# Reading an antibody interface with methionine–tRNA ligase

A proline set among lysines and arginines marks one loop on the tRNA-binding domain of Enterococcus faecalis methionine–tRNA ligase. That domain is the target, and the binder is an antibody Fv. All structures and binding effects here are computed, not measured, and may be mistaken.

Target sequence: DFDKVELKVAEVIDCKKVKGADKLLQFRLDAGDENHRQILSGIAEFYPDPAALIGKKVVIVANLKPRKMRGQISQGMILSAESPEGKLQIVEAPKEMPNGAGIA

Starting binder: VH: EVQLVESGGGLVQPGGSLRLSCAASGFTFSEHDMHWVRQAPGKGLEWVSAIDEDGSEIYYADSVKGRFTISRDNSKNTLYLQMNSLRAEDTAVYYCARMYVNEKRRRMFIDVWGQGTLVTVSS VL: DIQMTQSPSSLSASVGDRVTITCQASQDIMTFLNWYQQKPGKAPKLLIYDASKLQTGVPSRFSGSGSGTDFTFTISSLQPEDIATYYCQQDQIIPYTFGQGTKVEIK

Modelled complex:
């Protein structure tokens, strides 16, 4: 099952709260593809300043079918870690890794 | 061949109702989001409504919310638009449209349209 | 809602001419922009998706470019069968919105 999931390093190019959806962040990501990706993630409460995420290298599930979230197309999933007490953080990759690098 | 055939248009008085149907063939209907888009005579295109594959996510333009109901019957490969409380400004050709999923590019977009059915709301 | 503004509203050109239509979005829509051709009395036909990707079966004289808020559609050598109204459309967020259209004529 892990071999069917493609994980990639992606750089956060932009990150904004979604108007009308207080828990949702809109990410613009460079995952090494021809065009940037848009990914929606329900982690806004853990990142009250989304602009602080710009420039970070994150890990995405890169081979999901696109889907709609609150009327926007989401082109993947950003991996997060959640502690037993409910603290959440995005999984980050080393800053020197190139965008689109595969993860095994 | 992918085909979408609309029916059910006609002349109706303001305040009246019509039900549009769109018969789909040539693809697996149940795997695609479906849309209604309309075009008033001599005017541009206006998105009206969308429904996802299983009907669990439904969206409407503000101009039609509360008056129009989109639905689908995947066993009959048919999309519907129930239009109630019709107004003169609802006069348009109504197009049924399929949303295609390009998995390699991870994009969704409307790719196939029916030929439309005319709805005229006039007293 | 995202407003889409096309320019020009109409144009007239000779066979063989290069035709350019622009589309401007009221906010950054990345590359979530499609181009449709609508011939008189017919349904719209998809030409370009994702700003620049040519739909299968569409002649290579059609192309698109741009990202963010400013997009361009080009017919490299206008043909008689290209008489139509062309629409840009954003699909980043519902409600999907169309430009007002550009009518292209031969003369």
């Amino acid at each position: 099952d892990f071999d069917k999931v493609e994980l990639k390093v992606a750089e956060v190019i932009d990150c904004k709260k979604v108007k009308g959806a207080d828990k949702l962040l809109q990410f613009r990501l460079d995952a090494g593809d021809e065009n940037h990706r848009q990914i929606l993630s329900g982690i806004a409460e853990f990142y009250p300043d989304p602009a602080a995420l710009i420039g970070k290298k994150v890990v995405i599930v890169a081979n999901l079918k696109p889907r709609k979230m609150r009327g926007q197309i989401s082109q993947g999933m950003i991996l997060s870690a959640e502690s037993p007490e409910g603290k959440l953080q995005i999984v980050e990759a080393p800053k020197e890794m190139p965008n689109g690098a595969g993860i095994a | 061949e992918v085909q979408l055939v609309e029916s059910g248009g006609g002349l109706v008085q303001p305040g009246g109702s019509l039900r549009l149907s769109c018969a789909a063939s040539g693809f697996t209907f149940s795997e695609h989001d479906m849309h209604w888009v309309r075009q008033a005579p001599g005017k541009g295109l206006e998105w009206v409504s969308a429904i996802d594959e299983d009907g669990s996510e439904i969206y409407y333009a503000d101009s039609v919310k509360g008056r129009f109901t989109i639905s689908r019957d995947n066993s009959k490969n048919t999309l519907y638009l129930q239009m109630n409380s019709l107004r003169a400004e609802d006069t348009a050709v109504y197009y049924c449209a399929r949303m295609y999923v390009n998995e390699k590019r991870r994009r969704m977009f409307i790719d196939v349209w029916g030929q439309g059915t005319l709805v005229t709301v006039s007293s | 809602d995202i407003q889409m503004t096309q320019s020009p509203s109409s144009l007239s050109a000779s066979v063989g001419d290069r035709v350019t239509i622009t589309c401007q979005a009221s906010q950054d829509i990345m590359t979530f922009l499609n181009w449709y051709q609508q011939k008189p009395g017919k349904a719209p036909k998809l030409l370009i998706y994702d700003a620049s990707k040519l739909q299968t079966g569409v002649p290579s004289r059609f192309s698109g470019s741009g990202s963010g808020t400013d997009f361009t559609f080009t017919i490299s050598s206008l043909q008689p069968e290209d008489i139509a109204t062309y629409y840009c459309q954003q699909d980043q967020i519902i409600p999907y919105t169309f430009g007002q259209g550009t009518k292209v004529e031969i003369k």

Numbering is sequential along each chain and follows no antibody scheme. Each candidate is made from, and compared with, the best design so far, called the reference.

## Light-chain T31F and F32S

Problem. In CDR-L1, T31 grazes target N35, and F32 rests against target Q38 and I73. Were the binder to carry T31F and F32S, how would it fare against the reference?

Solution. Likely far worse. The model cannot place the binder reliably, so new contacts are unknown. Losing the ring at 32 or adding bulk at 31 could be responsible.

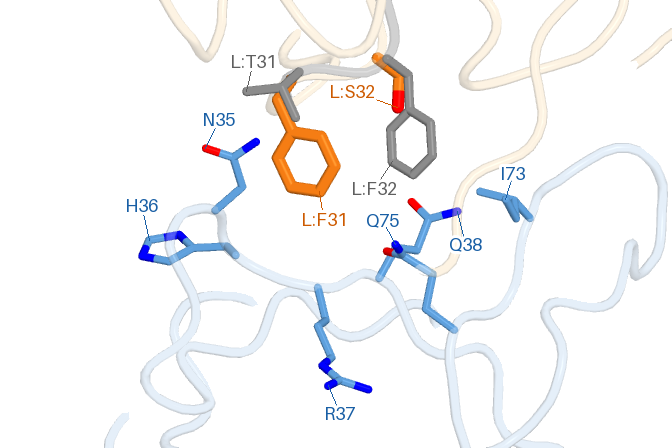
Light-chain T31F and F32S near target N35, Q38 and I73, with old side chains gray, new ones orange and target residues blue. In every panel, a dashed line is a polar contact in that particular model; the text follows the consensus of the predictions, so the two can differ.

## Heavy-chain V101I

Problem. V101, in CDR-H3, lies against target P66. What happens to predicted binding with V101I?

Solution. It is roughly unchanged. Isoleucine keeps P66 and also reaches target K65, but the extra carbon apparently adds little. The reference stays.

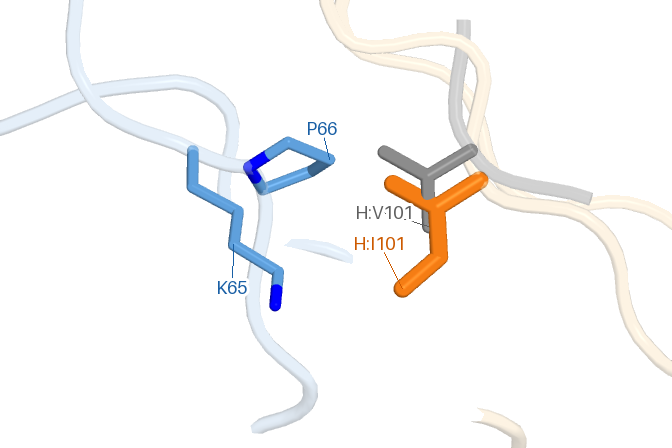
Heavy-chain V101I with target K65 and P66.

## Heavy-chain R105T and light-chain I94F

Problem. R105, in CDR-H3, forms a salt bridge with target E34. I94, in CDR-L3, touches target K68 and G71 and shares a backbone hydrogen bond with G71. In the model, do R105T and I94F tighten or loosen the complex?

Solution. They tighten the modelled complex, and this becomes the reference. T105 gives up the bridge and only brushes target Q75, while F94 keeps both interactions with G71. Heavy-chain R106 gains contact with target N63, and target K68 trades its bridge to heavy-chain D33 for a hydrogen bond to light-chain Y96. The ring may suit the exposed backbone at glycine, but neither substitution can be credited alone.

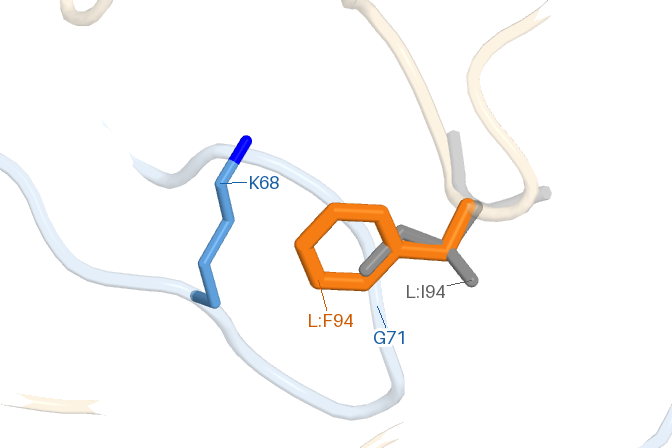
Light-chain I94F with target K68 and G71.

## Light-chain F94H

Problem. F94 covers target G71 and hydrogen-bonds to it backbone to backbone. How would a binder carrying F94H compare?

Solution. Likely worse than the reference. Histidine makes the same contacts, so they do not explain the loss. Perhaps its polar ring is costlier to bury.

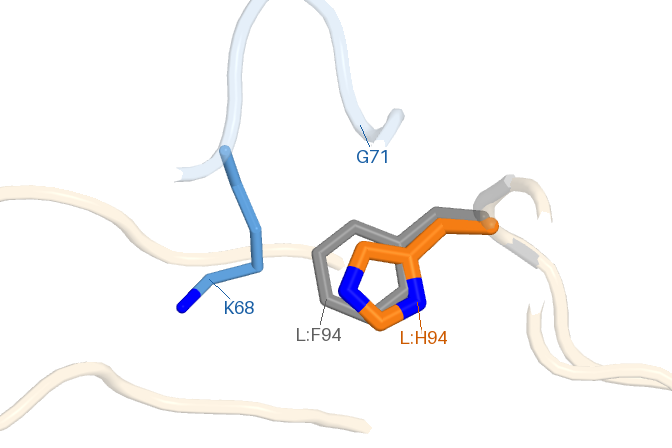
Light-chain F94H with target K68 and G71.

## Heavy-chain E53H

Problem. E53, in CDR-H2, pairs with the charge of target K65. What happens to binding with E53H?

Solution. Little change is predicted, and the reference stays. Histidine makes no lasting target contact, suggesting that this bridge contributes little.

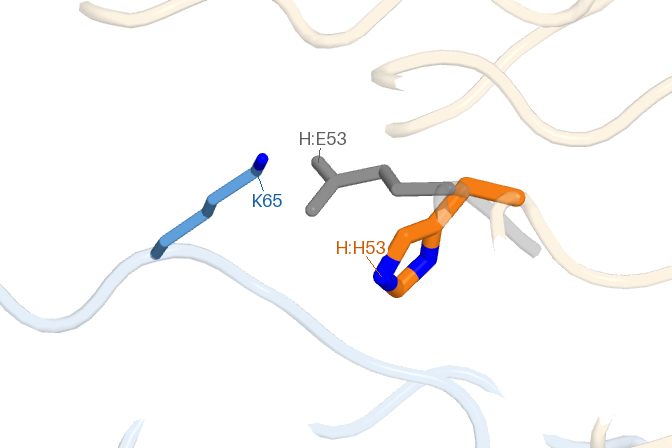
Heavy-chain E53H with target K65.

## Heavy-chain M99E

Problem. M99, in CDR-H3, lies against target K68. Does M99E tighten or loosen the modelled complex?

Solution. It tightens the modelled complex and is carried forward. E99 forms a salt bridge with K68, heavy-chain D33 regains its own, and heavy-chain M108 now touches that lysine too. A carboxylate probably helps by answering a charge that methionine can only sit beside.

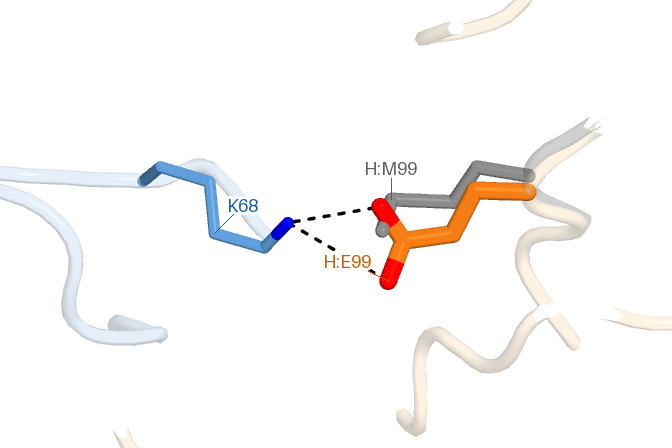
Heavy-chain M99E with target K68.

## Light-chain K53N

Problem. K53, in CDR-L2, makes a salt bridge with target E34. Were the binder to carry K53N, how would it fare?

Solution. Likely on par with the reference, which stays. Asparagine only skims E34. The lost bridge may be worth little because water competes for both charges.

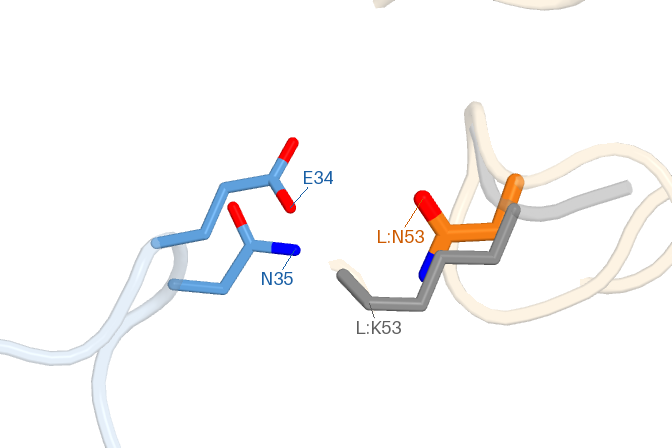
Light-chain K53N with target E34 and N35.

## Light-chain T31Y

Problem. T31 now rests against target N35. What happens to predicted binding with T31Y?

Solution. Nothing much, so the reference stays. Tyrosine keeps N35 and hydrogen-bonds to target Q75, but losses elsewhere, including light-chain M30 against target Q38, may offset that. Since a ring fits here, F32S becomes the likelier cause of the earlier paired loss, though it is never tested alone.

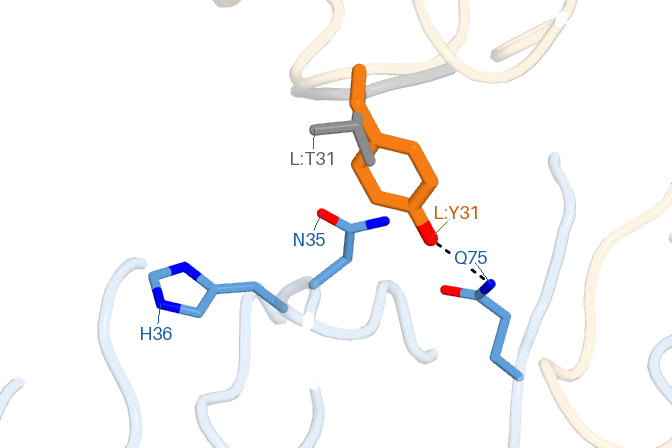
Light-chain T31Y with target N35, H36 and Q75.

## Heavy-chain M108P

Problem. M108, in CDR-H3, touches target P66, K68 and I73. In the model, does M108P tighten or loosen the complex?

Solution. It tightens the modelled complex greatly and becomes the reference. Proline keeps P66 and I73 but leaves K68. Heavy-chain Y59 now lies against K68 and hydrogen-bonds to its backbone instead of that of target G71, while heavy-chain E53 settles against target K65. The compact ring plausibly stiffens CDR-H3 and makes room for this arrangement.

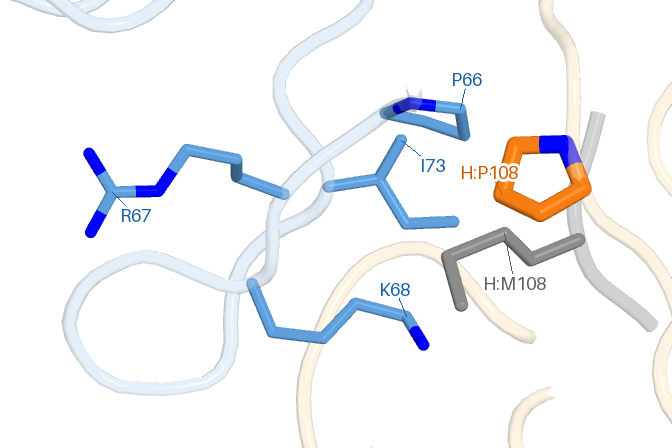
Heavy-chain M108P with target P66, K68 and I73.

## Heavy-chain V101L

Problem. V101 still lies against target P66. How would a binder carrying V101L fare?

Solution. Likely worse than the reference. Leucine keeps P66. Heavy-chain K104 loses a bridge to target D33, while light-chain D28 gains one to target R28. Valine and isoleucine both branch next to the backbone, so that shape may support the loop better.

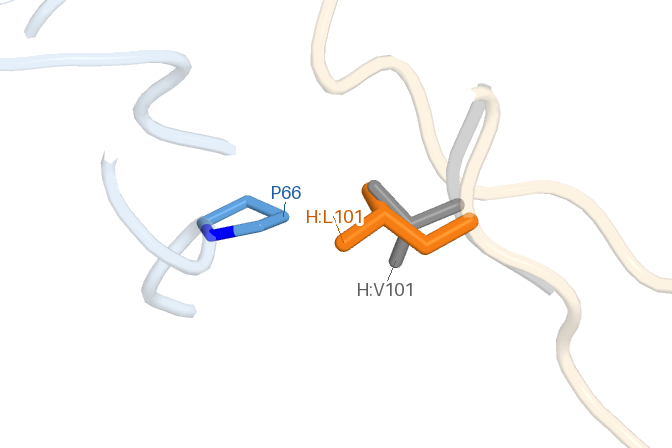
Heavy-chain V101L with target P66.

## Light-chain D91V and I93T

Problem. In CDR-L3, D91 grazes target I73, and I93 lies against target G71 and Q72. What happens to binding with D91V and I93T?

Solution. Predicted binding gets much weaker. V91 has no stable target contact, while T93 keeps Q72 and hydrogen-bonds to the G71 backbone. Heavy-chain Y59 slips from target K68 toward R70 and G71. That shift may matter, but the substitutions' effects cannot be separated.

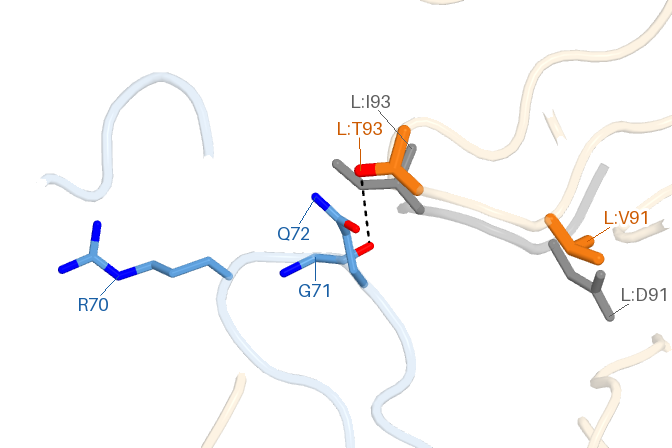
Light-chain I93T and D91V, with target R70, G71 and Q72.

## Light-chain K53Y

Problem. K53 rests against target E34 and pairs with its charge. Does K53Y tighten or loosen the modelled complex?

Solution. Neither; predicted binding is about level, and the reference stays. Tyrosine only brushes target E34 and N35, again suggesting a dispensable bridge.

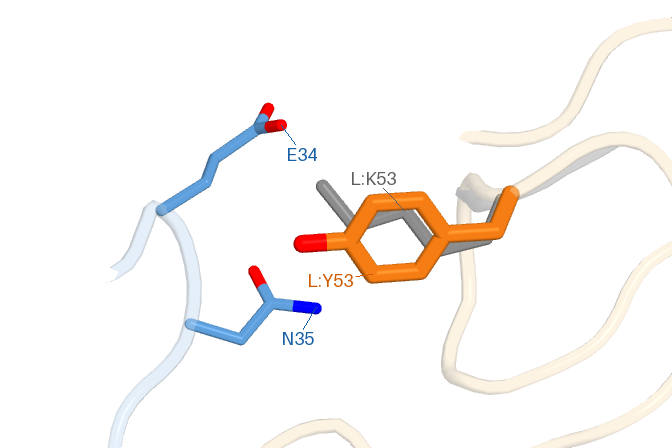
Light-chain K53Y with target E34 and N35.

## Heavy-chain P108L

Problem. P108 sits against target P66 and I73. Were the binder to carry P108L, how would it compare?

Solution. Likely far worse than the reference. Leucine touches P66, K68 and I73, as methionine does, and heavy-chain Y59 loses its hold on target K68. Both larger, flexible side chains trail proline, so compactness or rigidity seems to matter more than added contact.

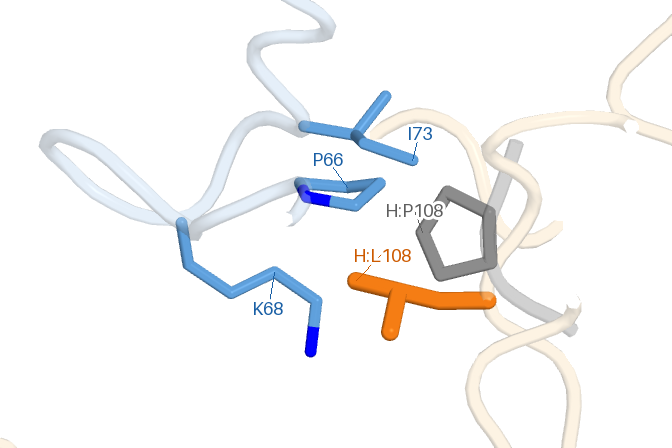
Heavy-chain P108L with target P66, K68 and I73.

## Light-chain D91P

Problem. D91 makes only glancing contact with target I73. What happens to predicted binding with D91P?

Solution. It gets weaker. Proline makes no lasting target contact and, despite gains in CDR-H3, heavy-chain Y59 again leaves target K68. Both candidates lacking this aspartate show that shift, so it may help organize the binder's loops.

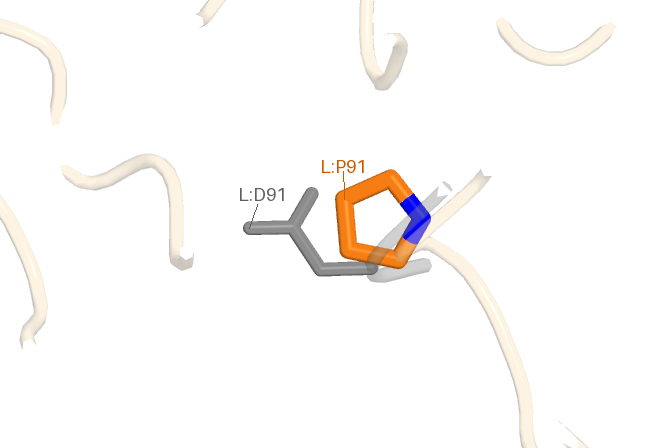
Light-chain D91P, with no target residue near enough to be drawn.

## Light-chain S52T

Problem. S52, in CDR-L2, skims target E34 and N35. In the model, does S52T tighten or loosen the complex?

Solution. Neither; the modelled complex is about as tight, and the reference stays. Threonine makes the same light contacts, probably leaving its methyl group in solvent. Heavy-chain E53 loses its bridge to target K65 without evident cost.

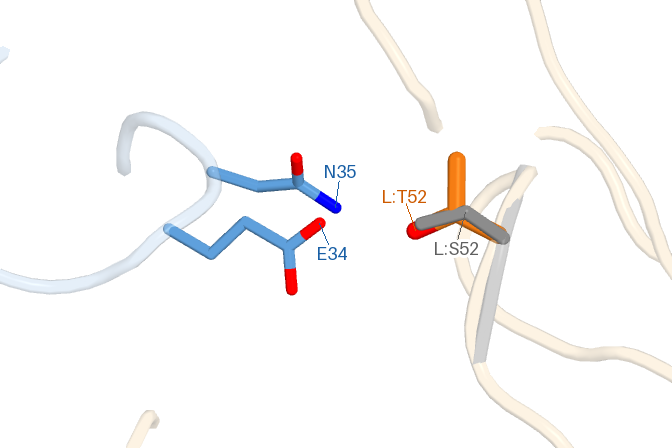
Light-chain S52T with target E34 and N35.

## Heavy-chain Y59F and R106Y

Problem. Y59, in CDR-H2, lies against target K68 and G71 and hydrogen-bonds to the K68 backbone. R106, in CDR-H3, touches target N63 and hydrogen-bonds to the backbone of target L64. How would a binder carrying Y59F and R106Y fare?

Solution. Likely on par with the reference, which stays. Both hydrogen bonds vanish, but F59 keeps K68 and G71, and Y106 keeps N63. Close fit may matter more than those bonds, although opposing effects could cancel.

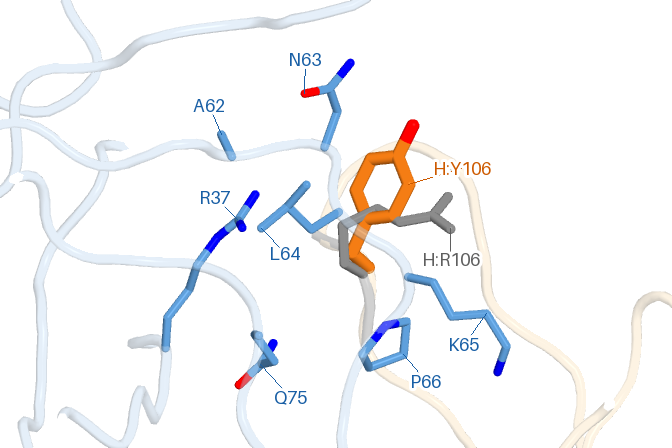
Heavy-chain R106Y with target N63, L64 and their neighbors.

## Light-chain K53T

Problem. K53 still touches target E34 and forms a salt bridge with it. What happens to binding with K53T?

Solution. It is predicted to stay roughly unchanged, so the reference stands. Threonine has no consistent target contact. With asparagine and tyrosine also tolerated, this position appears to carry little weight.

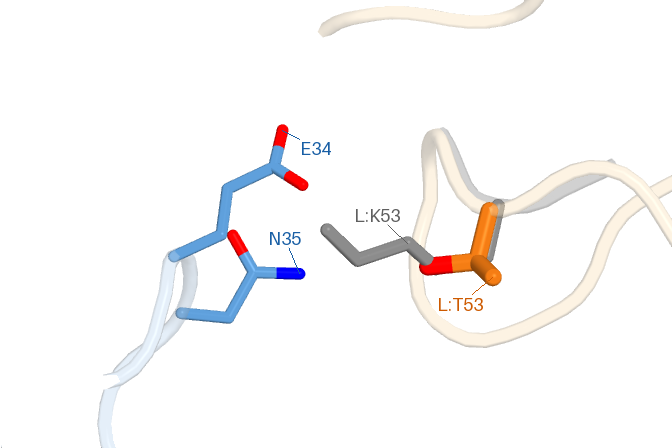
Light-chain K53T with target E34 and N35.

## The resulting design

The best design carries heavy-chain M99E, R105T and M108P with light-chain I94F. It is predicted to bind far better than the start, and its interface is modelled with confidence.

Final binder: VH: EVQLVESGGGLVQPGGSLRLSCAASGFTFSEHDMHWVRQAPGKGLEWVSAIDEDGSEIYYADSVKGRFTISRDNSKNTLYLQMNSLRAEDTAVYYCAREYVNEKTRRPFIDVWGQGTLVTVSS VL: DIQMTQSPSSLSASVGDRVTITCQASQDIMTFLNWYQQKPGKAPKLLIYDASKLQTGVPSRFSGSGSGTDFTFTISSLQPEDIATYYCQQDQIFPYTFGQGTKVEIK

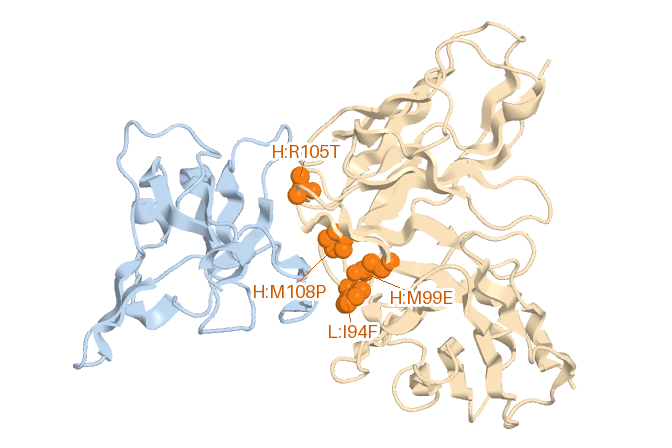
The whole final complex, with the target pale blue, the binder pale orange and side chains that differ from the start as orange spheres.

## What this target wants

The predictions favor a close fit around the target stretch from P66 to I73. Target K68 suits acidic partners, heavy-chain D33 and E99, with an aromatic ring at heavy-chain 59 alongside. Target P66 and I73 suit a compact proline at heavy-chain 108, with valine or isoleucine at heavy-chain 101 against P66. At target G71, phenylalanine at light-chain 94 is preferred to histidine. Light-chain F32 and I93 also seem worth keeping, though the evidence comes only from paired substitutions.

The predictions disfavor methionine or leucine at heavy-chain 108, leucine at heavy-chain 101, and replacing light-chain D91, despite its slight contact. They are largely indifferent to the bridges from light-chain K53 to target E34 and from heavy-chain E53 to target K65. Of the charge pairs varied, the one with target K68 is the one they reward.